Q: What are the target and the starting binder?

A: The target is a DUF3304 domain-containing protein from a Pseudomonadota bacterium: MIKKTLTLLWFVFLSGCSAIGFDKGLNYEKTPKYKFEYSQSASGYLGITNQENGNRISIAFSQNSCGSYGLIGPLVFPIIPIWKNDECKDIVLGVSQANKVQIIYHNKIYEPSKVVRGGGYFFPLEIKSITDTAILVVEKKDGEKFKIPFRYQHTFSFDLWPGR

The starting design is an 84-residue helical minibinder: GEEELRRKVARVARRLARAYRANPAAGSDAAIRAYSRSLRRAYYEHADEDVEVDPEELDRFIFSLVRRYLGPEVLRRLRRLFRQ

Predicted complex (target, then binder):
């Protein structure tokens, strides 16, 4: 595994293409209670299945991004902004079919400051401020509560640029 | 209403498409993801409290904007990125 990864990185770096990128933003933390998967039909929707009972929710989560960055060049690895934007603002979550959505962070319960009908939830919390694990609490209309750990993090990906 | 919301987001999509094409990383997975995420955020930011957000309709709308302003090849890559 490690040898194959190093070999692949070596070939990409020799080719002069960007091969490694990362995104700065909110992302979930893995936990045994939930299975996490992105929806095939959704730009950034995250499917979350409670493995104990099979219940599921979908959350529009990935719009909480502060930027995307990449490495350009074969032997020098400067971090170059791929997408630099000022949209690293307060947290906005898309959650359908919920009675209540809260964020617990540093033992405080945050309520939404604005709710768009059908599932847009705005919180008075900056994306970058979530430097430790926060808990997203979603109560579904059937009464089940999902407690999803998340934080601001760097999500790394392998990304070959085909050019402009 | 929802028609006005769609027009506002479409204007954002056009503006961001110009920025996307000017980006030296255009065509990368990260740039495509960033475009899509910015549109979703714009949709929520411009929605009135009484607008109902349907995840499937929002996805279709975002995909239509990607097809319109970035082209069908970029849309195919976006669909691939979010099938994982």
């Amino acid at each position: 595994m490690i040898k194959k990864t190093l070999t692949l990185l070596w070939f990409v770096f020799l080719s002069g293409c960007s091969a490694i990128g990362f995104d700065k933003g909110l992302n979930y933390e893995k936990t045994p209670k939930y299975k996490f998967e992105y929806s095939q039909s959704a730009s950034g929707y995250l499917g979350i299945t409670n493995q104990e009972n099979g219940n599921r929710i979908s959350i529009a989560f990935s719009q909480n991004s502060c930027g995307s960055y990449g490495l350009i060049g074969p032997l020098v690895f400067p971090i170059i902004p791929i997408w630099k934007n000022d949209e690293c603002k307060d947290i906005v979550l898309g959650v359908s079919q919920a009675n209540k959505v809260q964020i617990i962070y540093h033992n405080k319960i945050y309520e939404p400051s604005k709710v768009v009908r059908g599932g847009g939830y705005f919180f008075p919390l900056e994306i970058k401020s979530i430097t430790d694990t926060a808990i997203l609490v979603v109560e579904k209309k059937d009464g089940e509560k999902f407690k999803i750990p998340f934080r601001y993090q760097h999500t790394f990906s392998f990304d070959l640029w085909p050019g402009r | 209403g929802e028609e006005e919301l769609r027009r506002k987001v479409a204007r954002v999509a056009r503006r961001l498409a110009r920025a996307y094409r000017a980006n030296p990383a255009a065509g990368s997975d990260a740039a495509i993801r960033a475009y899509s995420r910015s549109l979703r955020r714009a949709y929520y930011e411009h929605a009135d409290e009484d607008v109902e957000v349907d995840p499937e309709e929002l996805d279709r709308f975002i995909f239509s904007l990607v097809r319109r302003y970035l082209g069908p090849e970029v849309l195919r890559r976006l669909r691939r990125l979010f099938r994982q």

Q: Where does it sit?

A: Its second helix lies across target strands carrying Ala60, Val92 and Gly94. Its later helices meet the target loop from Ser41 to Tyr45, and a binder loop runs past target Arg117. Every structure and effect described here is a model's prediction, untested by experiment.

Q: What does R37L+S38D do?

A: It is predicted to diminish binding. Binder Arg37, in the second helix, forms a salt bridge with target Asp23, whereas leucine only rests against target Ser62 and Gln63. Position 38 makes no lasting contact either way. The lost charge pair may matter, but the two substitutions cannot be separated.

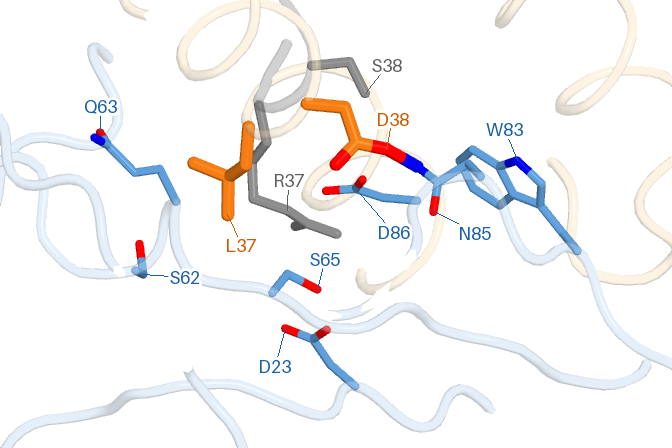
R37L+S38D near target Asp23, Ser62 and Gln63, with old side chains gray, new ones orange and target residues blue. Here and below, any dashes link polar atoms that lie close in one sampled model; the text follows the consensus of the predictions, so the two can differ.

Q: How about A25V+A26Q+E45Y+F82Q?

A: The predicted effect is negative, and the mutant cannot be placed reliably. It removes the charge pairing binder Glu45 with target Lys89, and the Phe82 ring that covers target Ser43 and Gly44. It also enlarges Ala25, beside target Ile82. Any of these could contribute.

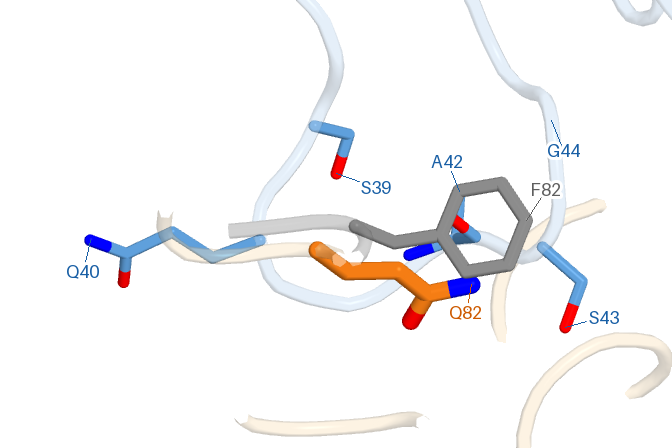
F82Q, laid onto the earlier design's pose, near target Ala42, Ser43 and Gly44.

Q: And L16Y+S28R+R41W+F82L?

A: This mutant is predicted to bind far worse, with no dependable placement. Binder Arg41, in the second helix, lies along target Gln63 and Lys89 and hydrogen-bonds to the backbone of target Asp90. A rigid tryptophan probably cannot copy that reach, though the other substitutions share suspicion.

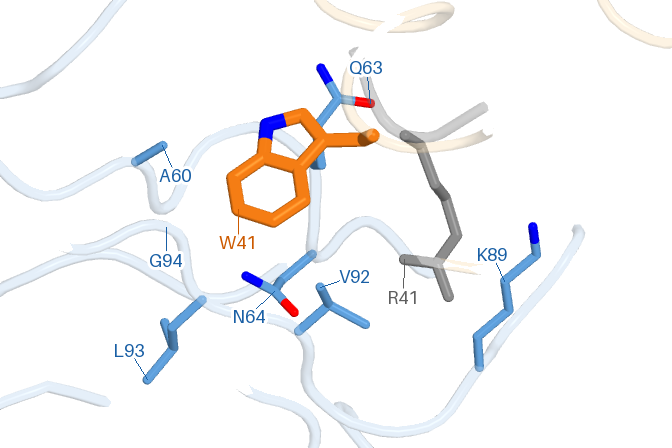
R41W near target Gln63, Lys89 and Val92.

Q: What happens with Y44H+R83Y?

A: The modelled interaction gets much weaker, and the binding position becomes uncertain. Binder Tyr44 covers target Ala60, Val92, Gly94 and Gly120 and hydrogen-bonds to target Tyr45. Smaller, more polar histidine plausibly fills that patch poorly. Binder Arg83 only grazes target Gln40, making it the less likely cause.

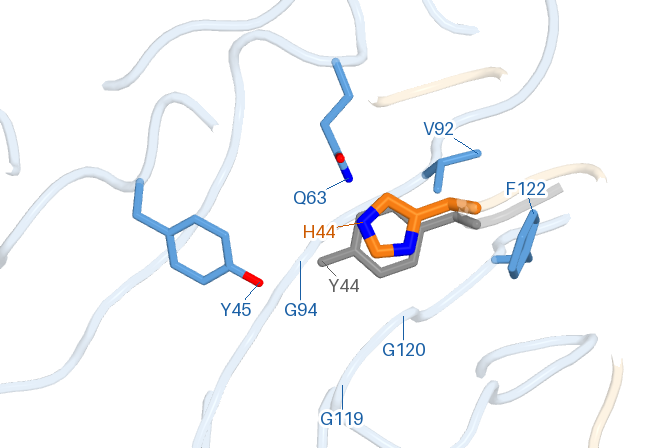
Y44H among target Tyr45, Val92, Gly94 and Gly120.

Q: What about R37T+R41Y+V51W+F82Y?

A: It is computed to be strongly unfavorable. Both second-helix arginines that bond to target Asp23 and Asp90 are gone, while binder positions 51 and 82 grow. With no trustworthy model of the complex, the new contacts are unknown.

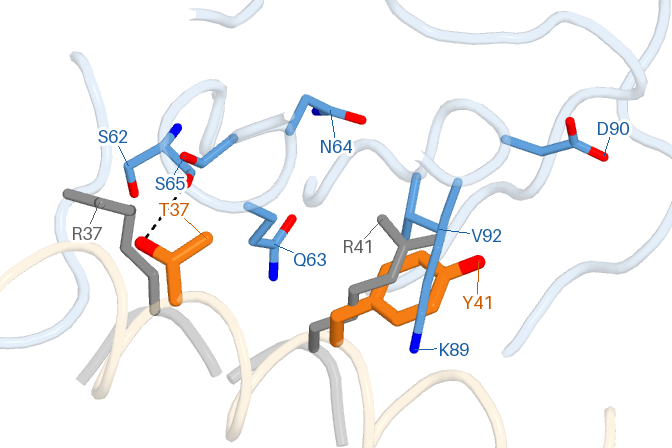
R41Y+R37T near target Ser62, Gln63 and Asp90.

Q: How does N23I+R37I+E45R+F82H fare?

A: It is predicted to bind worse, and its orientation is unresolved. Isoleucine cannot make binder Asn23's side-chain hydrogen bond to the backbone of target Ile82, or Arg37's salt bridge. E45R also puts a positive charge where the incumbent, the best design so far, pairs with target Lys89, so repulsion is possible.

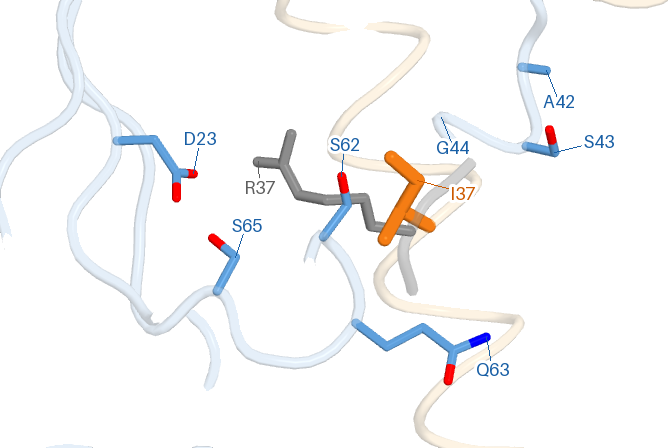
R37I near target Asp23, Ser62 and Ser65.

Q: What comes of E49M+V51W+V53F+P55K?

A: The modelled interaction gets weaker. Binder Met49 and Trp51 only skim target Arg117. Phe53 meets target Tyr45 and Ser96, but the backbone hydrogen bond from Val53 to target Arg117 disappears. Lys55, in the third helix, keeps proline's contact with target Tyr45 and adds Ser58. The new contacts apparently do not make up for what is disturbed.

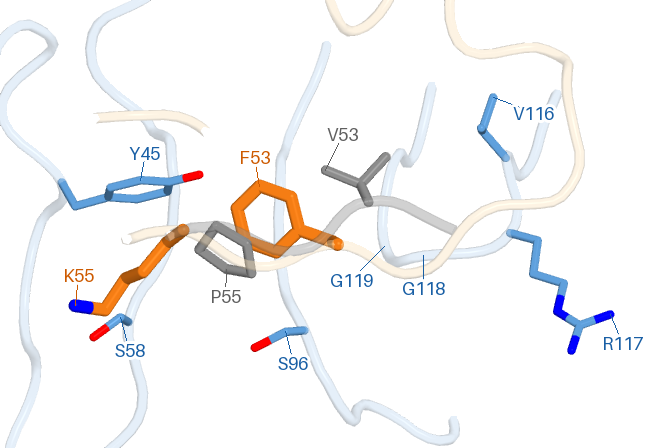
P55K+V53F near target Tyr45, Ser58, Ser96 and Arg117.

Q: And S28K+S36N?

A: The effect is computed to be unfavorable, with no clear docking position. Binder Ser28 lightly brushes target Asp159 and Pro162, and Ser36 brushes target Ser43. Larger side chains might crowd these spots, but such faint contacts do not explain the result.

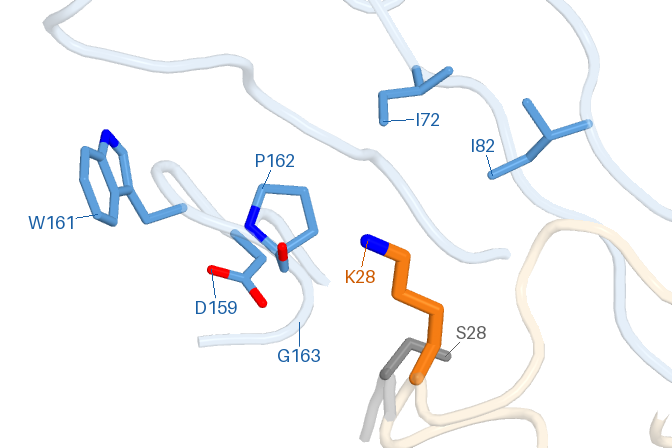
S28K near target Asp159, Pro162 and Gly163.

Q: What does D29G+R41Q do?

A: It is predicted to diminish binding sharply, leaving the complex ill-defined. Glycine removes a like-charge pairing between binder Asp29 and target Asp159, but may loosen the second helix, whose backbone bonds to that residue. Glutamine is shorter than Arg41 and uncharged, so it may miss the backbone of target Asp90.

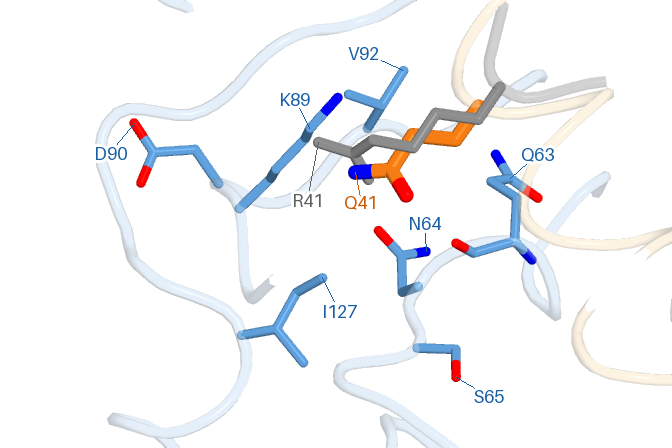
R41Q near target Gln63, Lys89 and Asp90.

Q: How about Y35V+R37A+P55F+F63A?

A: This mutant is predicted to bind better and becomes the incumbent. Where binder Pro55 meets only target Tyr45, phenylalanine also spreads over Ser58, Ile59, Gly94, Val95 and Ser96. A flat ring suits a strand surface left open by small side chains, so F55 is a plausible source of the gain, though it is not isolated.

Binder Val35 newly touches target Trp83, and Arg41 adds a hydrogen bond to the backbone of target Gln63. Ala37 gives up the salt bridge to target Asp23 and Ala63 the contact with target Ser41, so neither appears essential.

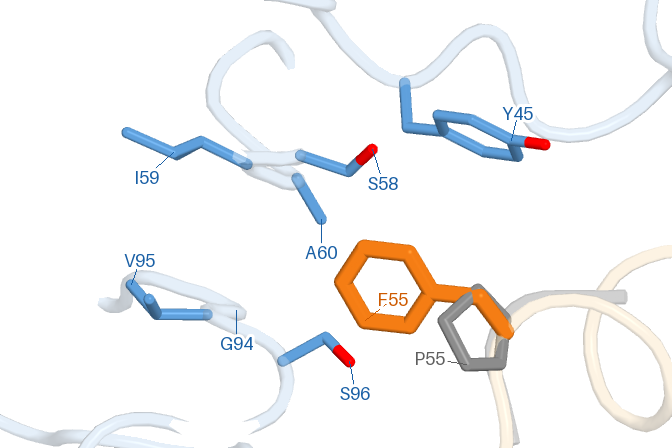
P55F among target Tyr45, Ser58, Gly94 and Ser96.

Q: What happens with L16E+Y20F+E49I+Q84E?

A: The predicted effect is strongly negative. In this incumbent, binder Leu16 in the first helix leans on target Trp83; glutamate loses that hydrophobic contact. Positions 20 and 49 lose light touches, and position 84 still grazes target Tyr38. Binder Arg41 also lets go of target Gln63, and Glu45 of target Lys89, suggesting a wider shift.

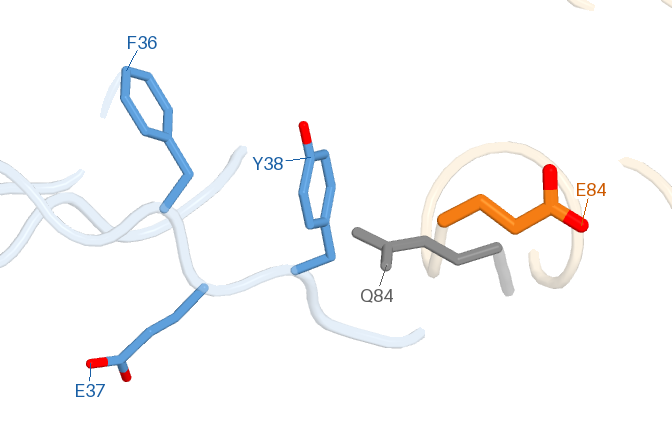
Q84E near target Phe36, Glu37 and Tyr38.

Q: And L16G+A47L+R77Y+F82Y?

A: It is predicted to bind much worse, without a credible bound arrangement. Glycine removes the leucine beside target Trp83 and may destabilize the binder's first helix. Leucine at binder position 47 could crowd target Val116, which alanine already touches. The share of the fourth-helix tyrosines is unknown.

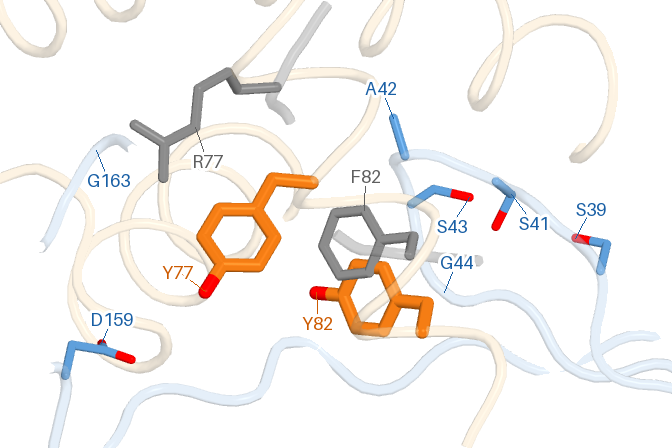
F82Y+R77Y near target Ser43, Gly44 and Gly163.

Q: What about Y20F+G27Y+Y44V+R83S?

A: The modelled interaction becomes far weaker, and its geometry is in doubt. Valine is probably too short to replace binder Tyr44 over target Val92, Gly94, Gly120 and Phe122, consistent with the histidine mutant. However, binder Arg83, resting on target Gln40, changes in both, and G27Y adds bulk near target Pro162.

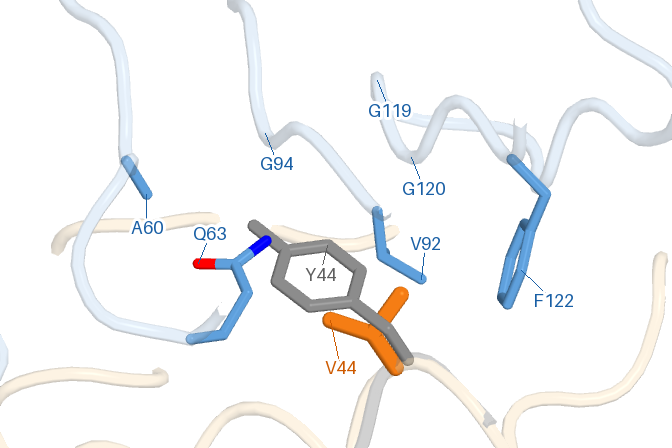
Y44V among target Val92, Gly94, Gly120 and Phe122.

Q: What does V51E+F82Y do?

A: It is predicted to boost binding, and both substitutions are carried forward. Binder Val51 merely skirts target Arg117, but glutamate forms a salt bridge with it. Binder Glu2 and Tyr43 also engage that arginine, while Val53 loses its backbone bond there. Tyr82 keeps phenylalanine's contacts with target Tyr38, Ala42, Ser43 and Gly44. The new polar network is thus the likelier cause, and the earlier losses involving F82Y may stem from its companions.

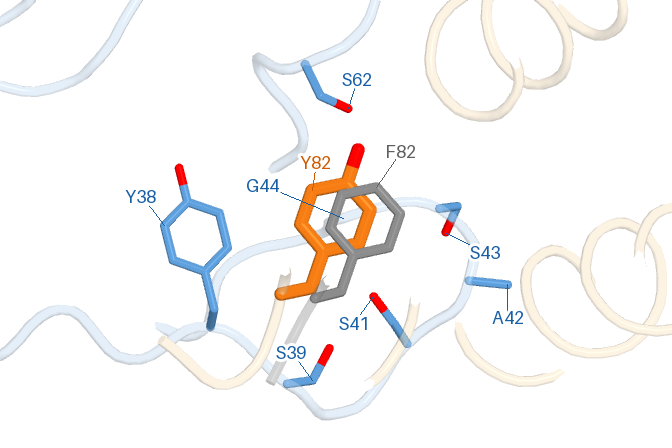
F82Y beside target Tyr38, Ala42, Ser43 and Gly44.

Q: How does A26V+A37L+R41Q+R77I fare?

A: The change is computed to be highly unfavorable. Binder Arg41 hydrogen-bonds to the backbones of target Gln63 and Asp90 and lies against Val92; glutamine makes neither bond and only brushes Gln63 and Lys89. Binder Leu37 gains contact with target Ser62 and Ile77 with target Gly163, while Val26 stays clear. Losing the arginine is the likeliest cause, as every mutant replacing it falls far behind.

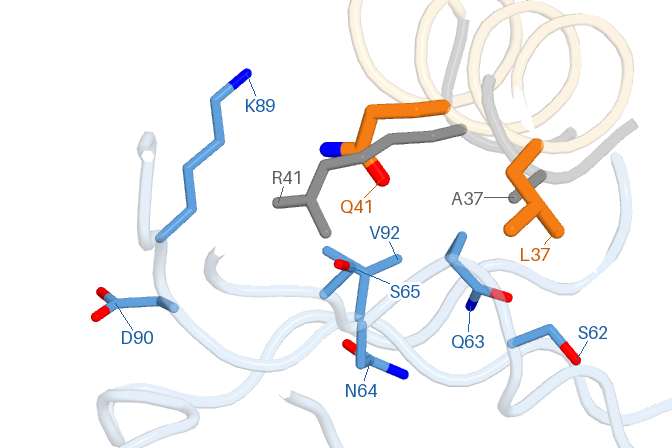
R41Q+A37L near target Ser62, Gln63, Asp90 and Val92.

Q: And A31F+R77K?

A: Predicted binding is essentially unchanged, so the incumbent stays. Binder Phe31 reaches target Trp83, and Lys77 hydrogen-bonds to the backbone of target Pro162 and touches Gly163 and Arg164, where the old residues make no lasting contact. Small losses at target Arg117, Tyr45 and Ala42 may offset these gains.

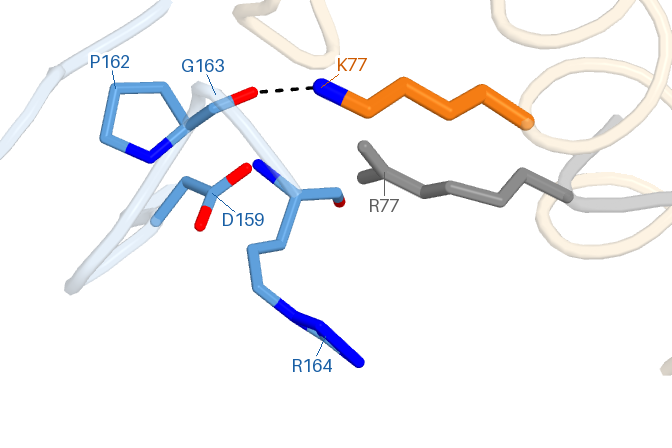
R77K near target Pro162, Gly163 and Arg164.

Q: Which design is best overall?

A: The one carrying Y35V+R37A+V51E+P55F+F63A+F82Y, which has a confidently modelled interface and is predicted to bind far better than the start.

Its sequence is: GEEELRRKVARVARRLARAYRANPAAGSDAAIRAVSASLRRAYYEHADEDEEVDFEELDRFIASLVRRYLGPEVLRRLRRLYRQ

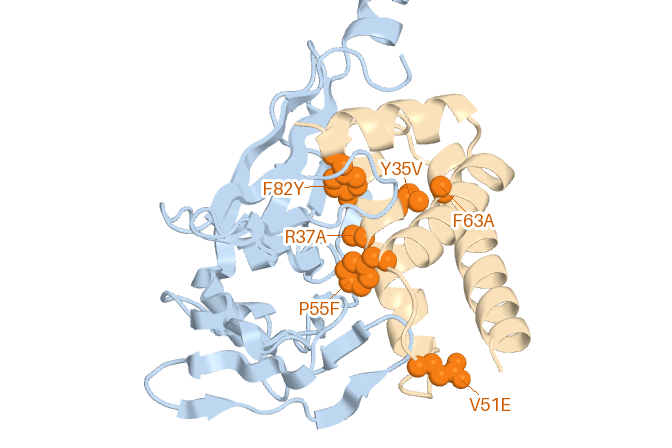
The whole final complex, with the target pale blue, the binder pale orange and side chains that differ from the start as orange spheres.

Q: What does this target want from a binder?

A: The predictions favor aromatic rings on its open, glycine-bearing surfaces: binder Tyr44 over target Val92, Gly94 and Gly120, Phe55 between target Tyr45 and Ser96, and tyrosine or phenylalanine at 82 against target Ser43 and Gly44. They favor a long hydrogen-bond donor, binder Arg41, reaching the backbones of target Gln63 and Asp90, and acidic partners for target Arg117, as at binder positions 51 and 2. Binder Asp59, never varied, hydrogen-bonds to the target loop at Ala42 and Ser43, and positions 37 and 63 can be small.

They argue against replacing binder Arg41, shrinking Tyr44, or trading Leu16 for a charge or a glycine, although all these substitutions come with others. Extra contacts at the rim, such as those to target Pro162 and Gly163, bring no clear predicted gain.